A helical minibinder against Paenibacillus Csm2

The starting design was an 83-residue minibinder that laid its second helix along a largely helical face of Csm2, a CRISPR system Cms protein from Paenibacillus. All structures and binding outcomes here came from prediction, and none was measured.

Target sequence: MWPERYLEDGYYDKKGYLRREIIVEHAEEVADMLAEKELTSATLHRFYNMVLGIVQKFRTTGEYDRVRPQIDELEKFAAQAMKRKASKPAPVEFKQFIQKNVTLANKSEEGLLGFFQHFQSVVAFFPNTEGGGPRGNGNSVHRNHESEKHNSSKKNTSFHKNQSTRR

Starting design: PSEEDREMAIVIRKMIAKVKKIIQDLMDERNEVARELREALEKAGYTDDEIEDVVNKAEDKFYKPINQLLSIKDDLREMLRQL

Predicted starting complex, target first:
Amino acid sequence: MWPERYLEDGYYDKKGYLRREIIVEHAEEVADMLAEKELTSATLHRFYNMVLGIVQKFRTTGEYDRVRPQIDELEKFAAQAMKRKASKPAPVEFKQFIQKNVTLANKSEEGLLGFFQHFQSVVAFFPNTEGGGPRGNGNSVHRNHESEKHNSSKKNTSFHKNQSTRR
Amino acid sequence: PSEEDREMAIVIRKMIAKVKKIIQDLMDERNEVARELREALEKAGYTDDEIEDVVNKAEDKFYKPINQLLSIKDDLREMLRQL
């Protein structure tokens, strides 16, 4: 489920560059896993916006310590999203995704920026559901996924009900 | 550093402060719009997913201008460094 050794080497290599797996391989695996666990695109985008807002506030003020409480609050909001009764609760794997990344983001400003870059990639790879998504196409359709062999769901997430009428 | 460089640095610092104020105001407005919209939709009985989608779209309209202003601020700070 989780990528092998997920985040164990942090976000950056020895030269201070973002690791490829943070931007590509692990981000895609995490996005696919969260979609398979039925995380909605709207919930993913909501938390992405929270992180983006934290980063923008840090860039505006230059004060990392000022945003650390907001970084910590992400875990609280993920727990609340998992416990919602009036809508589809977020899966526990999403809370775990937030926890694992907040652990790194809370250590340094480089960790916060690495988390943001990783999250941006996860959003970019997130399969689309029916017609919703942060950038038009983050909407993987989970029910199309399960039976249709619709496994290439990220590009074929627009694989709508009508498409499946053929095969 | 010349006297002209010192005068330019004062001007650039004032510009940076103005840009930061604009960014802070936009972030405050984004947060207020999101809060008010969420409250209204909750009162109207929309689902959390519907509310999140609408609020996300409203917030998205603020992030691009804020990023552009941050880029301007970064450019001004680089100009100041070169003096």
């Amino acid at each position: 489920m989780w990528p092998e050794r997920y985040l164990e080497d942090g976000y950056y290599d020895k030269k201070g560059y973002l690791r490829r797996e943070i931007i590509v391989e692990h981000a895609e695996e995490v996005a696919d896993m969260l979609a398979e666990k039925e995380l909605t695109s709207a919930t993913l985008h909501r938390f992405y916006n929270m992180v983006l807002g934290i980063v923008q506030k840090f860039r505006t003020t230059g004060e990392y310590d000022r945003v650390r409480p907001q970084i910590d609050e992400l875990e609280k909001f993920a727990a609340q999203a998992m416990k919602r009764k009036a809508s589809k609760p977020a899966p526990v794997e999403f809370k775990q995704f937030i926890q694992k990344n907040v652990t790194l983001a809370n250590k340094s400003e480089e960790g916060l920026l690495g988390f943001f870059q990783h999250f941006q990639s996860v959003v970019a790879f997130f399969p689309n559901t029916e017609g919703g998504g942060p950038r038009g196409n983050g909407n993987s359709v989970h029910r199309n996924h399960e039976s249709e062999k619709h496994n290439s769901s990220k590009k074929n997430t627009s694989f709508h009900k009508n498409q499946s009428t053929r095969r | 550093p010349s006297e002209e460089d010192r005068e330019m640095a004062i001007v650039i610092r004032k510009m940076i402060a103005k840009v930061k104020k604009i960014i802070q105001d936009l972030m405050d407005e984004r947060n207020e719009v999101a809060r008010e919209l969420r409250e209204a939709l909750e009162k109207a009985g929309y689902t959390d997913d519907e509310i999140e989608d609408v609020v996300n779209k409203a917030e998205d309209k603020f992030y691009k201008p804020i990023n552009q202003l941050l880029s301007i601020k970064d450019d001004l700070r680089e100009m100041l460094r070169q003096l």

At one end of the interface, the binder's acidic Asp48 and Glu52 sat by the target's Arg46 and Arg84. In the middle, binder Asn56, Glu59 and Asp60 hydrogen-bonded along the target stretch from Ala42 to Asn49. At the other end, binder Leu70 and, from the first helix, Met27 lay against the patch around target Gln56 and Thr60.

The first round tried S71D, at a second-helix serine that only grazed target Arg59. Owing to this replacement, the predicted complex weakened greatly, and the starting design was kept. The variant could not be placed reliably, and the serine's faint contact did not explain so large a loss.

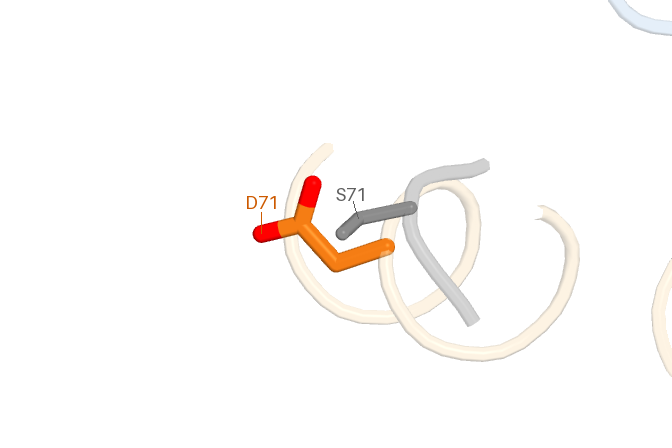
S71D laid onto the earlier pose, with the old side chain gray, the new one orange and no target residue (blue in other close-ups) near enough to draw. Each close-up shows one of several predicted models, with close polar atoms joined by dashes; the text goes by what most predictions agree on, which may be fewer bonds.

Next came E52D in the second helix. Glu52 had rested against target Ala42 and Arg46, hydrogen-bonded to Thr43 and formed salt bridges with Arg46 and Arg84. With the replacement, the complex was predicted to be far more stable, and this became the best design so far. The pose shifted, and Asp52 kept the packing and salt bridges while giving up Thr43. The shorter side chain may have let the helix settle more comfortably, even though binder Arg38 now lay near the like charge of target Arg84.

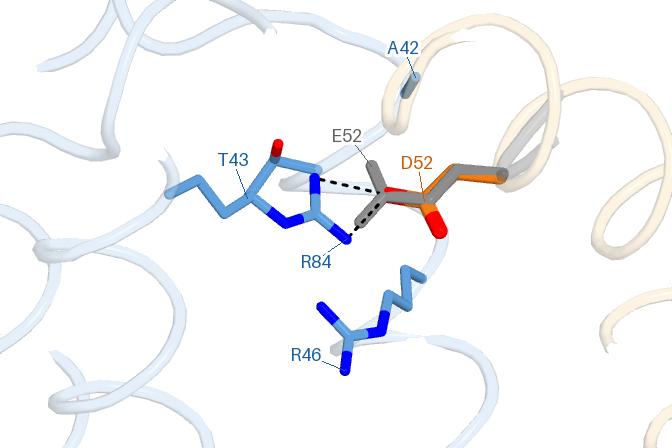
E52D with target Ala42, Thr43, Arg46 and Arg84, the old binder laid onto the new pose.

E78D shortened a glutamate late in the second helix that had no lasting contact with the target. This variant was predicted to bind much like the best design so far and was not kept. The pose moved, but Asp78 found no steady partner either, which probably explained the indifference.

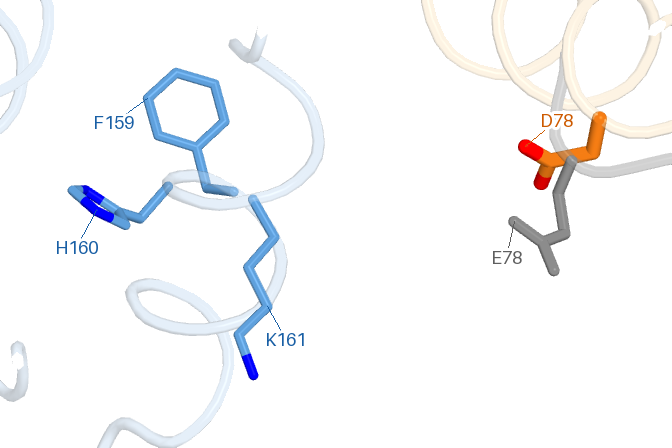
E78D with target Phe159, His160 and Lys161.

D60Y replaced a second-helix aspartate that hydrogen-bonded to target His45 and Asn49. Applied to the best design so far, it was about neutral for predicted binding and was set aside. Tyr60 only brushed Asn49, but in the shifted pose binder Asp49 met target Ala42, and the backbones of binder Asn56 and Tyr63 bonded to target Asn49 and Gln56, perhaps compensating.

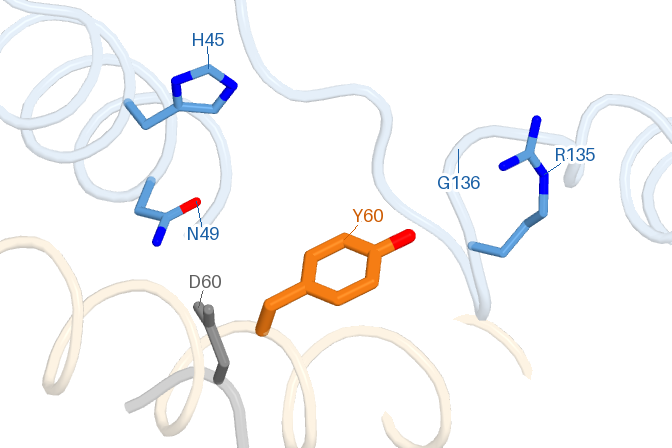
D60Y with target His45, Asn49, Arg135 and Gly136.

M27Y changed the first-helix methionine lying across target Gln56, Lys57 and Thr60. The variant was expected to bind far less tightly than the best design so far and was dropped. No dependable pose emerged, but a bulky, rigid ring may not have fitted where flexible methionine did.

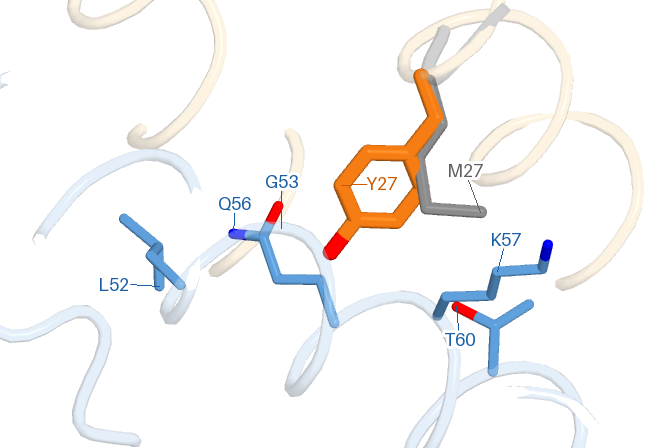
M27Y laid onto the earlier pose, with target Leu52, Gly53, Gln56, Lys57 and Thr60.

N56H altered a second-helix asparagine that hydrogen-bonded to the backbone of target Ala42 and nestled against His45 and Arg46. The modelled complex weakened sharply as a result, so Asn56 stayed. The variant had no convincing placement; plausibly the larger ring could not reproduce the amide's bond in that space.

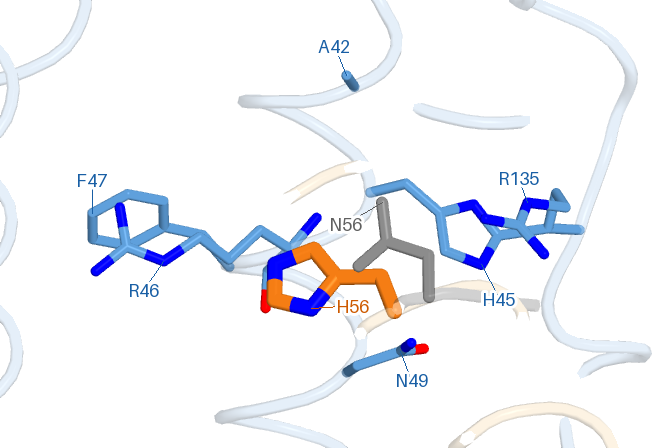
N56H laid onto the earlier pose, with target Ala42, His45, Arg46, Phe47, Asn49 and Arg135.

L70I exchanged the second-helix leucine resting on target Gln56, Arg59 and Thr60 for its isomer. With isoleucine, the complex was computed to be far less stable, and Leu70 was retained. The binding pose became uncertain. Since both residues are hydrophobic, the likely problem was branching next to the backbone, which changes the shape and suits a helix less well.

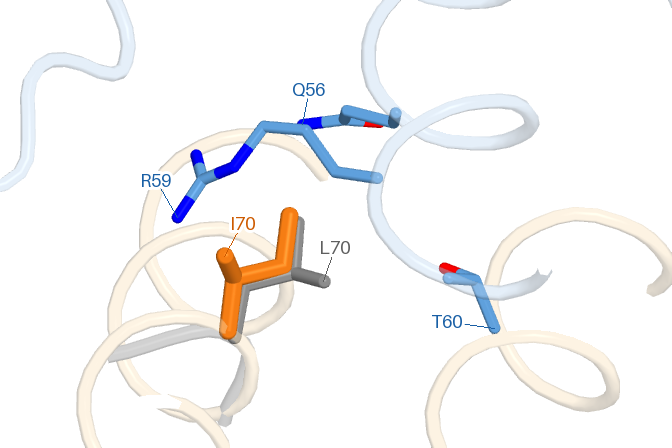
L70I laid onto the earlier pose, with target Gln56, Arg59 and Thr60.

One helical turn further along, K73L replaced a lysine that hydrogen-bonded to the backbone of target Arg59. This binder was predicted to hold the target more tightly, making E52D+K73L the best design so far. Leu73 only skimmed target Arg59 and Thr60, but the pose shifted and binder Arg77 bonded to their backbones, while binder Asn67 lost its bond to target Gln56. The benefit may therefore have been indirect, with arginine taking over the lysine's role.

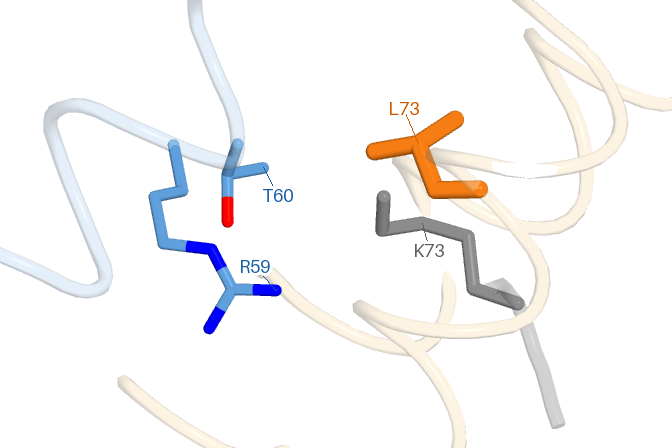
K73L with target Arg59 and Thr60.

D48Y, near the start of the second helix, replaced an aspartate that leaned on target Arg84 and formed a salt bridge with it. It made little difference to predicted binding and was not carried forward. Tyr48 spread over target Arg84, Ala86 and Ser87, while binder Asp49 and Asp52 lost salt bridges to Arg84 and Arg46, respectively. Added packing seemed to offset lost charge pairing.

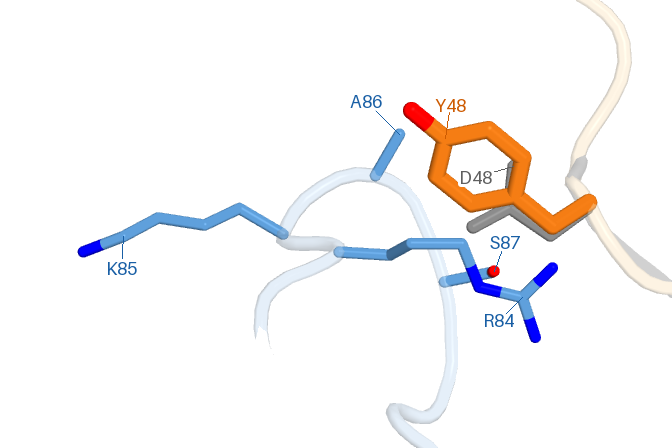
D48Y with target Arg84, Lys85, Ala86 and Ser87, the old binder laid onto the new pose.

R77E reversed the charge of the second-helix arginine bonded to the backbones of target Arg59 and Thr60. The variant was expected to bind less tightly, so Arg77 stayed. Glu77 had no steady partner, and as the pose moved, binder Tyr63 gained contacts with target Asn49 and Gln56 while binder Asp49 left target Thr40. Glutamate cannot donate hydrogen bonds to backbone carbonyls, which likely accounted for the loss.

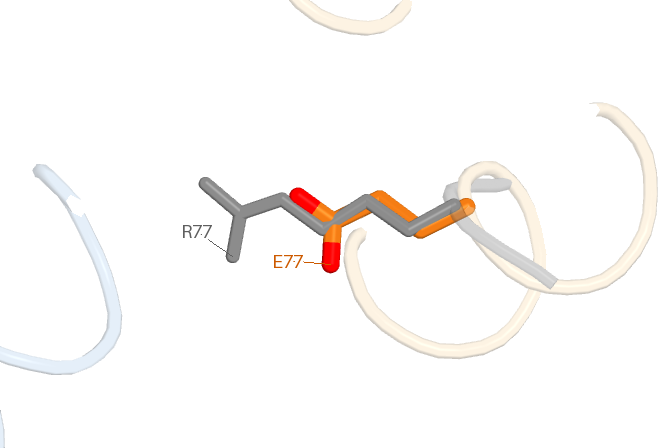
R77E, the old binder laid onto the new pose, with no target residue near enough to draw.

D52E restored glutamate where the binder's aspartate touched target Ala42 and paired with Arg46 and Arg84. Owing to this reversal, the predicted complex weakened, and Asp52 was kept. In a shifted pose, Glu52 held on to Ala42 and Arg46, but both it and binder Asp49 lost their pairing with Arg84. Again, length appeared to matter as well as charge.

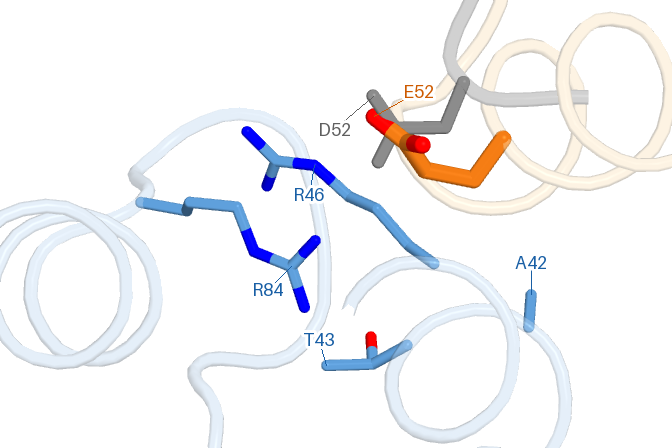
D52E with target Ala42, Thr43, Arg46 and Arg84.

Y63N changed a tyrosine midway along the second helix, which by then rested only on target Leu52. With asparagine there, the complex was predicted to be more stable, and E52D+K73L+Y63N became the best design so far. Asn63 still touched Leu52 and added a hydrogen bond to target Gln56, and binder Asn67 regained its own bond to that glutamine. A small amide apparently suited this polar spot better than the ring.

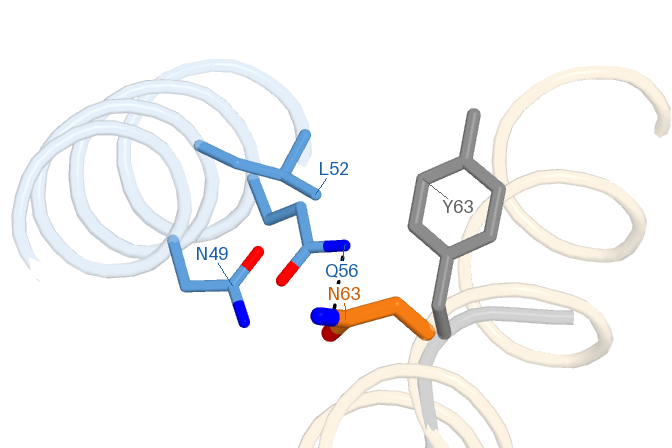
Y63N with target Asn49, Leu52 and Gln56.

D74Q neutralized the second-helix aspartate paired with target Arg59. In the prediction, this variant bound much like the best design so far, and it was not adopted. Gln74 made no persistent contact, suggesting that the salt bridge had contributed little.

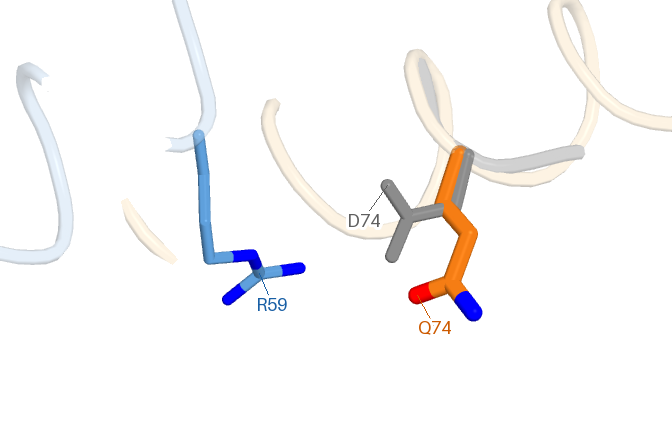
D74Q with target Arg59.

Q24D replaced a first-helix glutamine lying against target Thr60. Its computed effect on binding was about neutral, and Gln24 stayed. Asp24 formed a salt bridge with target Lys57 while binder Met27 lost touch with Thr60, possibly an even trade.

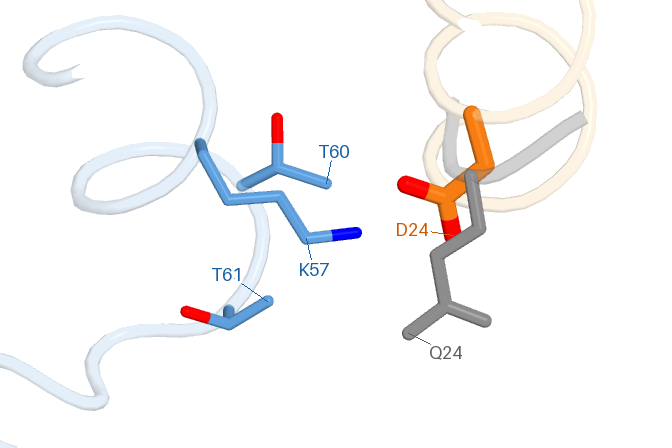
Q24D with target Lys57, Thr60 and Thr61.

M27E put an acid in place of the binder methionine covering target Gln56, Lys57 and Thr60. The variant was expected to bind less tightly and was dropped. Glu27 hardly reached those residues and formed no salt bridge with Lys57. Taken with the tyrosine result, this suggested a need for a flexible, nonpolar side chain.

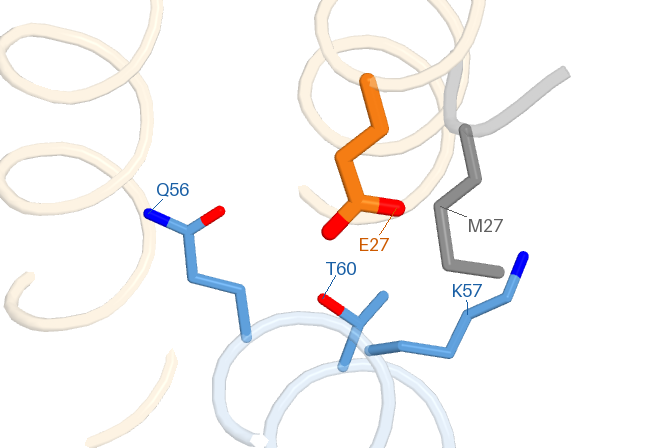
M27E with target Gln56, Lys57 and Thr60.

I23L swapped a first-helix isoleucine that touched target Thr60. The modelled complex stayed about as stable as before, and Ile23 was retained. Leu23 made the same contact, while binder Gln24 left Thr60 and binder Asp49 reached target Ser87. Either branching pattern seemed acceptable here.

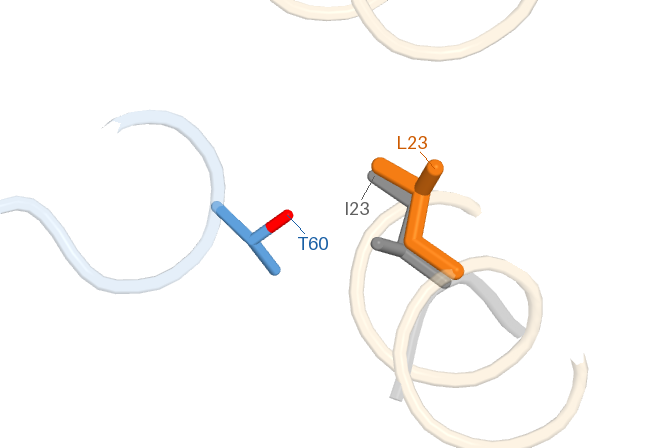
I23L with target Thr60.

The best design overall carried E52D+K73L+Y63N, had a confidently modelled interface and ranked far above the start in predicted binding.

Final design: PSEEDREMAIVIRKMIAKVKKIIQDLMDERNEVARELREALEKAGYTDDEIDDVVNKAEDKFNKPINQLLSILDDLREMLRQL

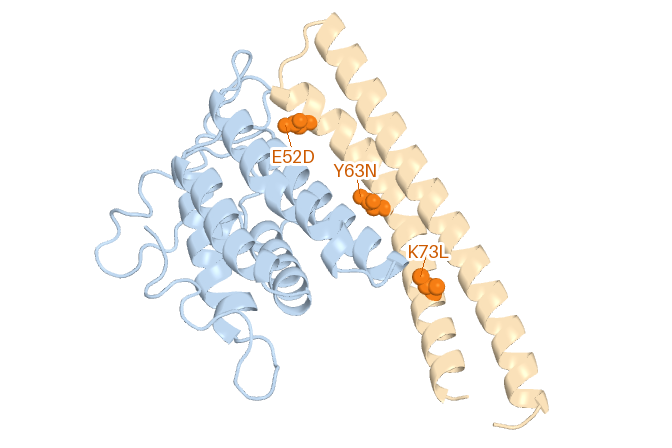
The final complex, with the target pale blue, the binder pale orange and the side chains that differ from the start as orange spheres.

The predictions favored a helix matched to each part of this target face. Near target Arg46 and Arg84, they preferred a short acid at binder position 52, with Asn56 alongside reaching the backbone of target Ala42. Around target Gln56, they favored a small amide at binder position 63, flexible methionine at 27 and leucine at 70. By target Arg59 and Thr60, they favored leucine at binder position 73 and arginine at 77 to donate hydrogen bonds to the backbone.

Binder positions 23, 24, 48, 60, 74 and 78 tolerated the replacements tried, without gain. The predictions argued against lengthening the acid at 52, placing acids at 27, 71 or 77, introducing rings at 27 or 56, and using isoleucine at 70.